# Substitutions in a minibinder against a DUF370 protein

The surface this binder covered on its target, a DUF370 domain-containing protein from Bacillota, centred on an exposed β-strand with a largely hydrophobic helical patch on either side. The 78-residue minibinder paired its second strand with that strand, while its first strand and second helix reached the flanking patches.

Target sequence: MYLHIGDNQMIDIKKILAIFKVHPKKTEKSNPLEHYYKKLIILGSGNIKDVRCYIVTEEYLYGTPITLETIICRYKQLFSS

Starting binder: MKKVKDMSEKEIKQAAKDFAKQILREYEEAVKKGETSYLRVKFPLGGYEWDFFNPTPKQLRKGADEAERIIFLVLLNQ

In silico complex, binder last:
Amino acid sequence: MYLHIGDNQMIDIKKILAIFKVHPKKTEKSNPLEHYYKKLIILGSGNIKDVRCYIVTEEYLYGTPITLETIICRYKQLFSS
Amino acid sequence: MKKVKDMSEKEIKQAAKDFAKQILREYEEAVKKGETSYLRVKFPLGGYEWDFFNPTPKQLRKGADEAERIIFLVLLNQ
């Protein structure tokens, strides 16, 4: 099963470790997650200020402009009959 | 008003560790109830919600480890 996470990116739901919402209100100096040991991929505009949630996988950390609420809704739709 | 900005690095490190333990504890409770298809764990010092989709125990432990790392970095750079 695959989940749409932005920029026409589809990800196998089995690869998702966690999803979290962050409020990057005042990250004026730098992106705190740029020093995260997995490669950060910013979807959409590529602007960290537009990121609404992060998707943690085995290989990458994805930042997406799609809201956490939308991601959860899409996930639940994969299992609805 | 936000206490996170007043926290030392040591306090932030401990808060991150405590959050990983909270995730594991809440997963264990969900397993006992047979309700592991979806798990949401909220970080107590902010609006950070962590969502796990039908995790295996291995995936949940990996996710808790990543949550510890990410929360530490996010809080340290506030």
């Amino acid at each position: 099963m695959y989940l749409h996470i932005g920029d026409n990116q589809m990800i196998d739901i089995k690869k998702i470790l966690a999803i979290f919402k962050v409020h990057p209100k005042k990250t004026e100096k730098s992106n705190p997650l740029e020093h995260y040991y997995k490669k950060l991929i910013i979807l959409g505009s590529g602007n960290i200020k537009d990121v609404r949630c992060y998707i943690v996988t085995e290989e990458y950390l994805y930042g997406t402009p799609i809201t956490l609420e939308t991601i959860i809704c899409r996930y639940k739709q994969l299992f609805s009959s | 008003m936000k206490k996170v900005k007043d926290m030392s690095e040591k306090e932030i490190k401990q808060a991150a560790k405590d959050f990983a333990k909270q995730i594991l504890r809440e997963y264990e409770e969900a397993v006992k109830k047979g309700e592991t298809s979806y798990l949401r764990v909220k970080f107590p010092l902010g609006g950070y919600e962590w969502d796990f989709f039908n995790p295996t125990p291995k995936q949940l432990r990996k996710g808790a480890d990543e949550a510890e790392r990410i929360i530490f970095l996010v809080l340290l750079n506030q």

All structures and binding changes here were computed predictions, not experimental observations. Each design was built on and compared with the best one so far, called the template.

## 1. Y48W

With Y48W, the predicted association with the target seemed to hold. In a binder loop, Tyr48 had rested against target Val22, whereas tryptophan lay against Phe20. Trading one hydrophobic contact for another apparently gained little, and the starting binder remained the template.

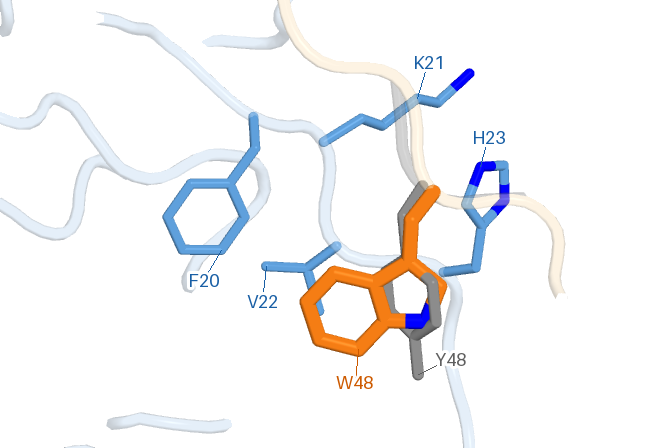
Y48W with target Phe20, Lys21, Val22 and His23, showing the old side chain in gray, the new one in orange and target residues in blue. Each close-up shows one of several predicted models, with close polar atoms joined by dashes; only those that persist from model to model count as bonds in the text.

## 2. D51L

When D51L was introduced, the computed verdict for binding was improvement. Asp51, on the binder's second strand, had touched target Leu68 and made a backbone hydrogen bond with Ile19. Leucine kept both and added side-chain packing against Ile19 and Ile72. This greasy patch probably suited it better than a carboxylate, which is costly to strip of water.

Nearby, binder Tyr38 gained contacts with target Tyr75 and Lys76, and binder Arg40 reached target Ile72 as Phe53 left it. D51L was carried forward.

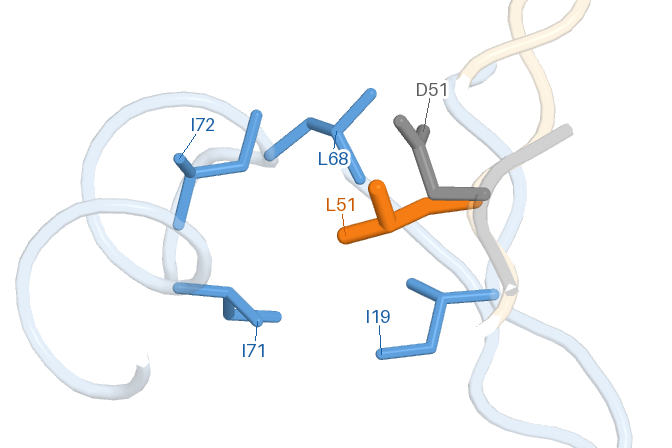
D51L with target Ile19, Leu68, Ile71 and Ile72.

## 3. G63D and E66L

Checked in silico, G63D with E66L looked like a downgrade. On the binder's second helix, Glu66 had hydrogen-bonded to target Tyr36 and Tyr37 and formed a salt bridge with Lys38. Leucine lost these and leaned on target Leu17, which Asp63 only grazed. The salt bridge from binder Lys62 to target Glu58 also disappeared. Lost polar contacts plausibly hurt, but neither substitution was isolated, and both were dropped.

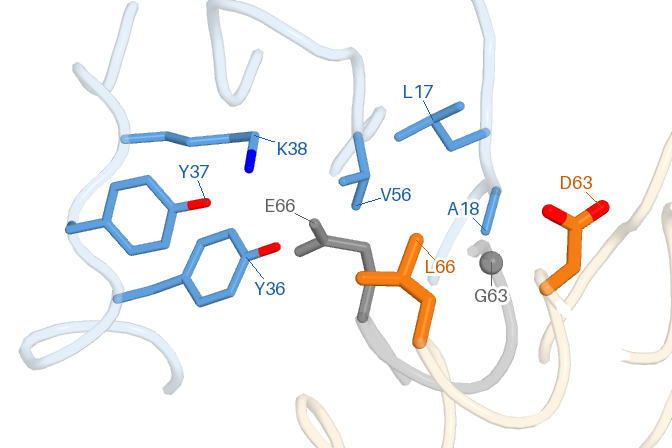
G63D and E66L with target Leu17, Ala18, Tyr36, Tyr37, Lys38 and Val56.

## 4. L73Y

With L73Y, modelled binding seemed about the same. Leu73, late in the binder's second helix, had sat against target Leu33 and Tyr36. Tyrosine also reached Pro32 and His35 and hydrogen-bonded to the backbone of His35 and Tyr36. However, binder Ile70 lost target Leu33 and binder Asn77 lost Pro32, possibly offsetting the gains. The template kept leucine.

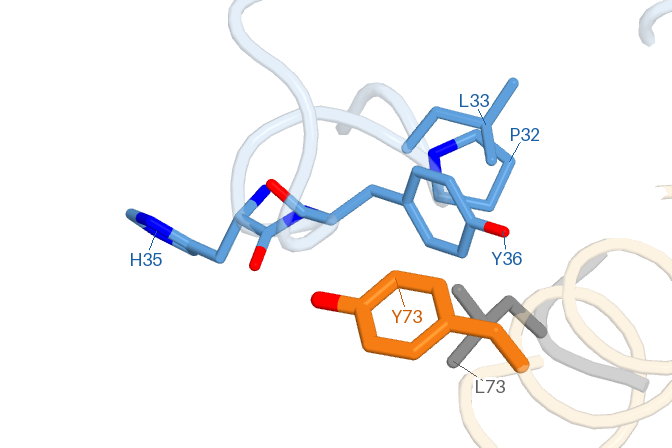
L73Y with target Pro32, Leu33, His35 and Tyr36.

## 5. E66W

Once E66W was introduced, the predicted verdict was impaired binding. Tryptophan lay against target Tyr36 and Tyr37 but gave up glutamate's hydrogen bonds to them, along with the Lys38 salt bridge. Because this substitution came alone, it was clearer evidence that hydrophobic bulk at binder position 66 could not replace the polar network. Glu66 stayed.

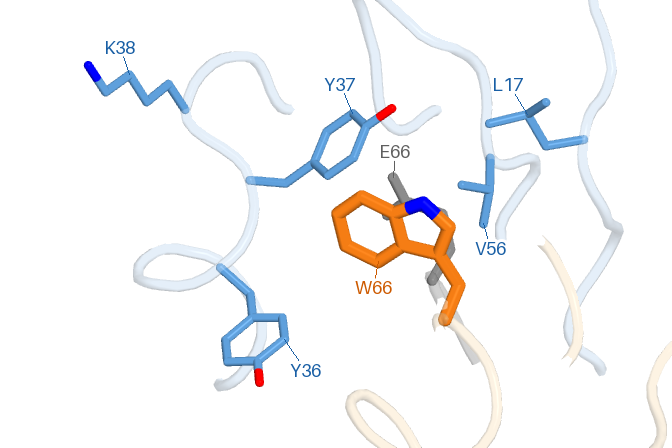
E66W with target Leu17, Tyr36, Tyr37, Lys38 and Val56.

## 6. L73F

Checked computationally, L73F looked like a wash. Like tyrosine, phenylalanine added target Pro32 and His35 to leucine's contacts, and binder Ile70 and Asn77 suffered the same losses. The similar results with and without a hydroxyl suggested that leucine already supplied what this patch rewarded, and the template was unchanged.

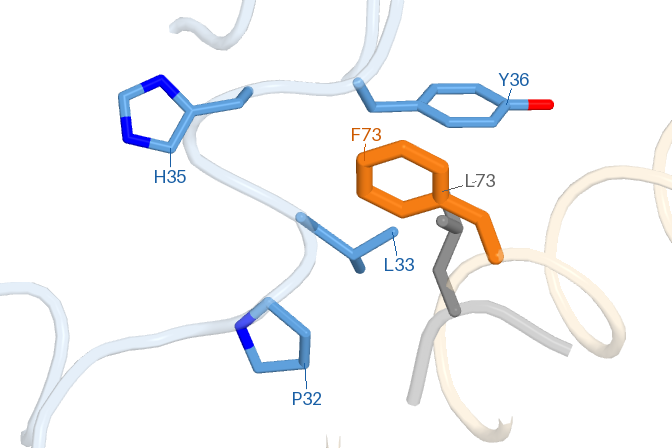
L73F with target Pro32, Leu33, His35 and Tyr36.

## 7. N54S and Q59K

With N54S and Q59K, the predicted association seemed to improve. Binder loop residue Asn54 had only brushed target Tyr75, while serine hydrogen-bonded to it through both backbone and side chain. On the binder's second helix, Gln59 had bonded to the backbone of target Lys14. Lysine instead bonded to the backbone of Ile13 and Ile16 and lay along Lys14.

Carbonyls exposed at the end of a helix are good partners for an ammonium group, which may have helped here. The credit could not be divided, and both substitutions entered the template.

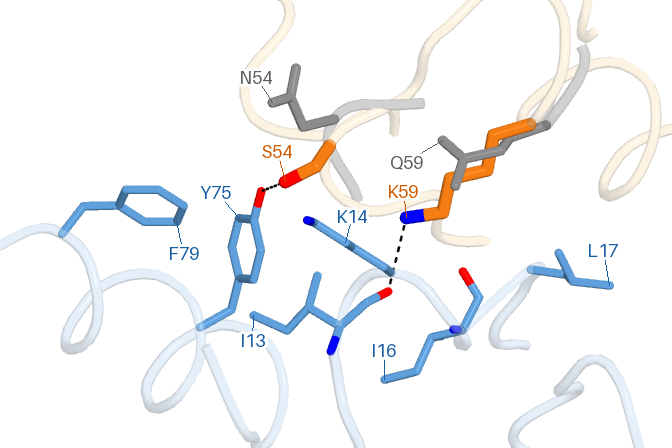
N54S and Q59K with target Ile13, Lys14, Ile16, Leu17, Tyr75 and Phe79.

## 8. K59D

When K59D went in, the computed verdict was weaker binding. Aspartate made no lasting target contact, losing lysine's bonds to the Ile13 and Ile16 backbone and its packing against Lys14. A short, negative side chain cannot donate hydrogen bonds to carbonyls, which probably explained the decline, although binder Ser54 also lost its backbone bond to target Tyr75. Lys59 was retained.

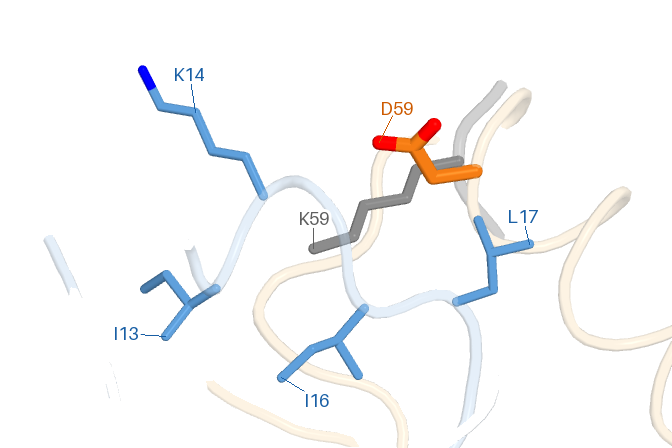
K59D with target Ile13, Lys14, Ile16 and Leu17.

## 9. G47S

In silico, G47S looked like an even trade. The backbone of binder loop residue Gly47 had hydrogen-bonded to target His23, whereas serine found no consistent partner. Binder Leu73 and Val74 also lost some packing. The contacts did not explain why these losses cost so little, and the template kept glycine.

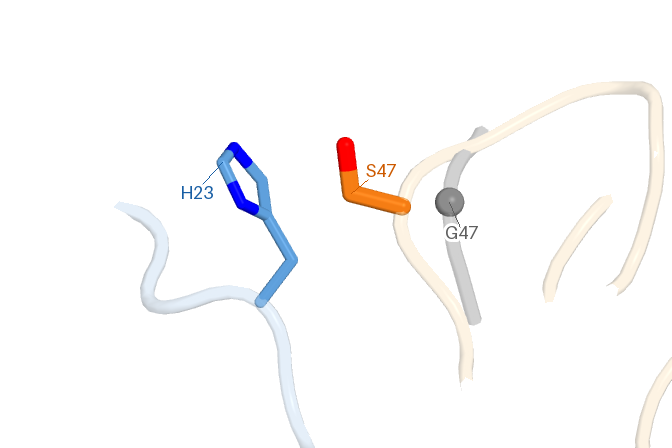
G47S with target His23.

## 10. S37F

With S37F, the modelled association seemed to hold steady. This binder loop position kept its backbone bond to target Tyr75, and the new ring settled against Tyr75, Lys76 and Phe79. Meanwhile, binder Phe53 lost touch with target Leu3 and Ile16, so packing may simply have been redistributed. S37F was not carried forward.

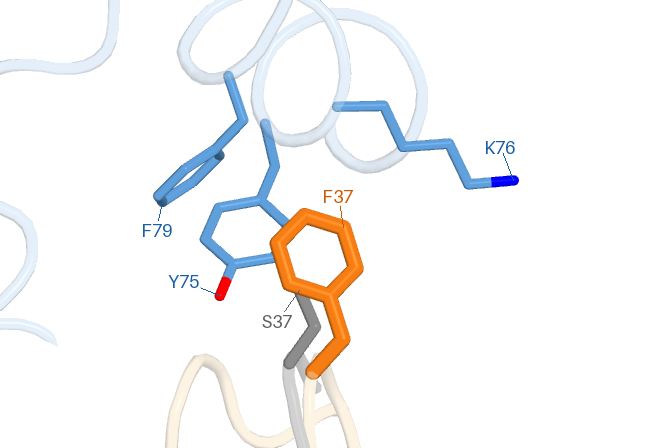
S37F with target Tyr75, Lys76 and Phe79.

## 11. Y38M

When Y38M was introduced, the predicted verdict was essentially no change. Tyr38, on the binder's first strand, had covered target Tyr75 and Lys76, and methionine shifted to Ile72 and Tyr75. A flexible nonpolar chain apparently served this helix face about as well as a ring. Tyr38 stayed in the template.

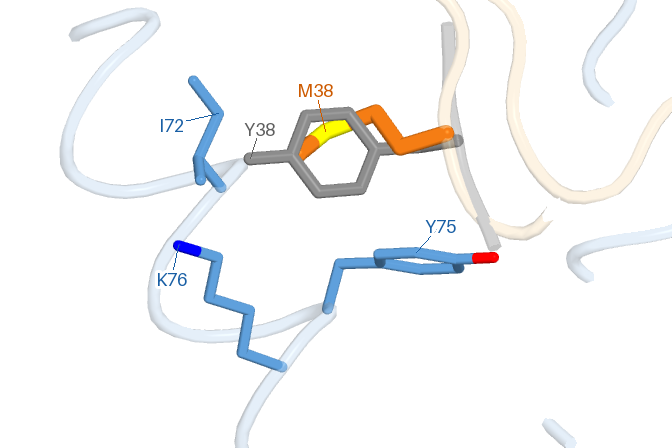
Y38M with target Ile72, Tyr75 and Lys76.

## 12. F52M and Q78E

Checked in silico, F52M with Q78E looked like a wash. On the binder's second strand, methionine kept phenylalanine's contact with target Ala18 and added Leu17. At the binder's C-terminus, Gln78 had lacked a stable partner, and glutamate only skimmed target His23, Lys25 and Lys29, forming no salt bridge. Binder Tyr38 and Ser54 also loosened their hold on target Tyr75, perhaps cancelling any gain. Neither substitution was kept.

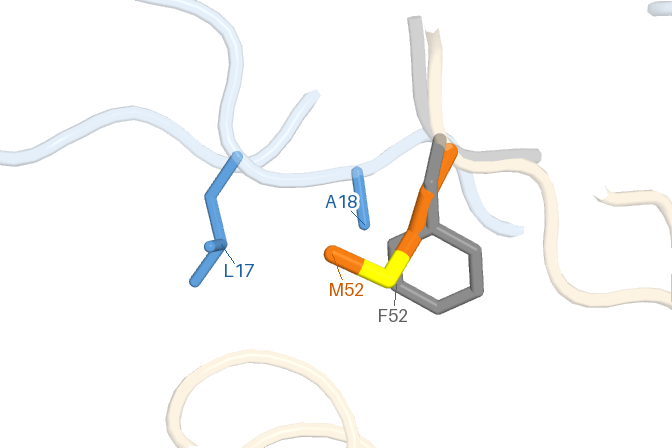
F52M with target Leu17 and Ala18.

## 13. F53L

With F53L, computed binding seemed to strengthen. Phe53, on the binder's second strand, had touched target Leu3, Ile13, Ile16, Ile19, Ile71 and Tyr75. Leucine retained only Ile19 and Tyr75, while binder Arg40 regained target Ile72. The contacts alone did not explain the gain, though the smaller side chain may have fitted with less strain. F53L joined the template.

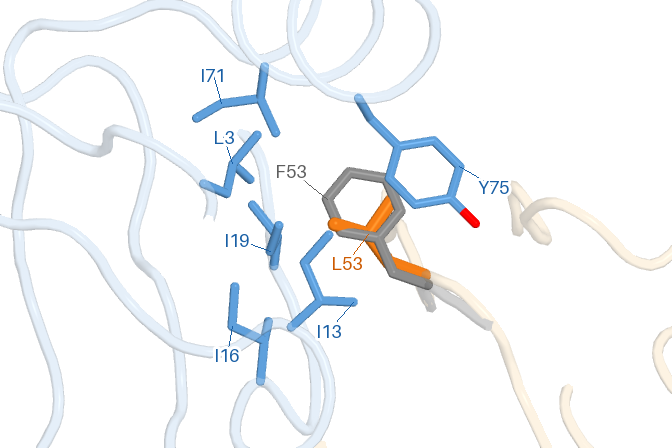
F53L with target Leu3, Ile13, Ile16, Ile19, Ile71 and Tyr75.

## 14. G63M

Once G63M was introduced, the modelled verdict for binding was impairment. Gly63, on the binder's second helix, had just grazed target Leu17 and Ala18. Methionine pressed against Leu17, and contacts shifted along the helix: some formed, but binder Lys59, Glu66 and Leu73 lost packing against target Lys14, Val56 and Pro32, respectively. Glycine probably let the helix sit close, a reading also consistent with the earlier design containing G63D. Gly63 stayed.

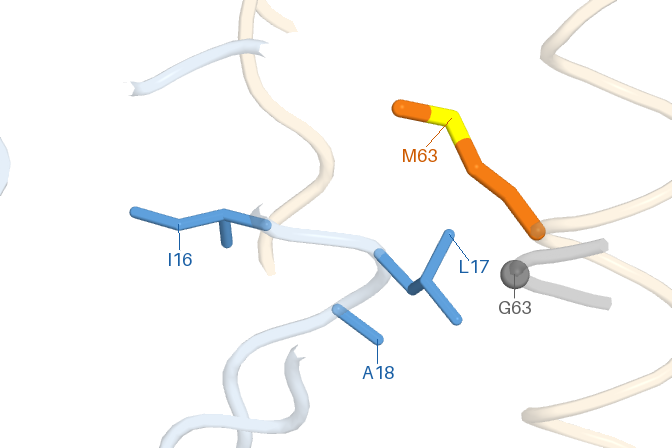
G63M with target Ile16, Leu17 and Ala18.

## 15. N77R

Checked computationally, N77R looked neutral. Near the end of the binder's second helix, arginine preserved asparagine's contact with target Pro32 and added packing and a hydrogen bond with His35. At the rim of an interface, competition from water and the cost of ordering a long side chain may cancel such gains. The template kept Asn77.

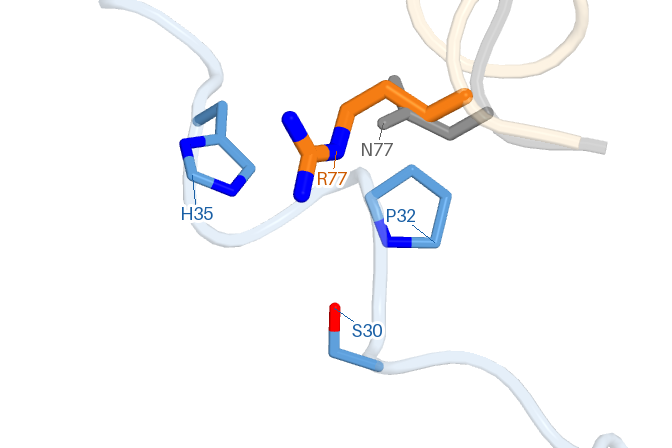
N77R with target Ser30, Pro32 and His35.

## 16. L51I

With L51I, the predicted association seemed to hold. Isoleucine maintained the binder's backbone pairing with target Ile19 and its packing against Leu68 and Ile72, but lost side-chain contact with Ile19. Either aliphatic residue apparently covered the patch adequately, and Leu51 was retained.

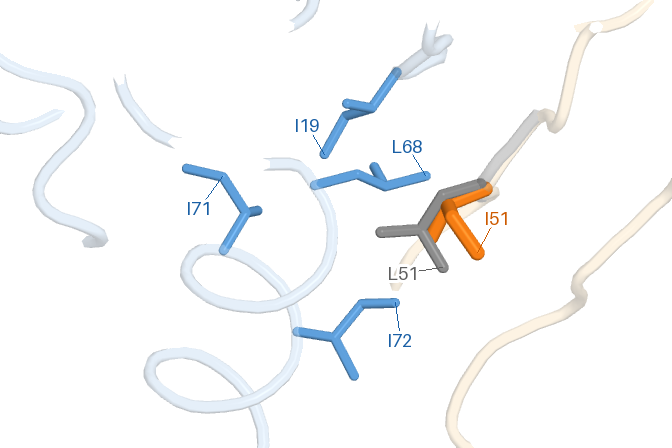
L51I with target Ile19, Leu68, Ile71 and Ile72.

## The overall best design

Design 13 finished as the template, carrying D51L, F53L, N54S and Q59K, and its predicted binding ranked far above that of the starting binder.

Final sequence: MKKVKDMSEKEIKQAAKDFAKQILREYEEAVKKGETSYLRVKFPLGGYEWLFLSPTPKKLRKGADEAERIIFLVLLNQ

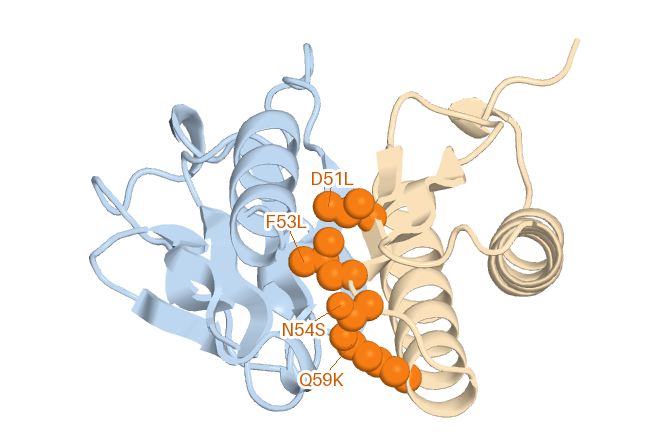
The whole final complex, with the target in pale blue, the binder in pale orange and side chains that differ from the start as orange spheres.

## What this target wanted from a binder

The predictions favored a binder strand paired through positions 49 and 51 with the backbone of target Lys21 and Ile19. Beside target Leu68 and Ile72, position 51 did best with leucine or isoleucine, and at 53 leucine beat phenylalanine despite touching less of the target. Binder Trp50 and Ile70 supplied hydrophobic packing around target Phe20 but were never varied.

The favored polar residues had specific partners. Binder Lys59 donated hydrogen bonds to the target backbone at Ile13 and Ile16, and binder Glu66 engaged target Tyr36, Tyr37 and Lys38. Binder Ser54 bonded to target Tyr75, though its own contribution was not isolated.

Larger side chains at binder positions 37, 48, 73 and 77 brought no clear predicted benefit. The predictions favored keeping glycine at 63, and avoiding aspartate at 51 or 59 and hydrophobic replacements for Glu66.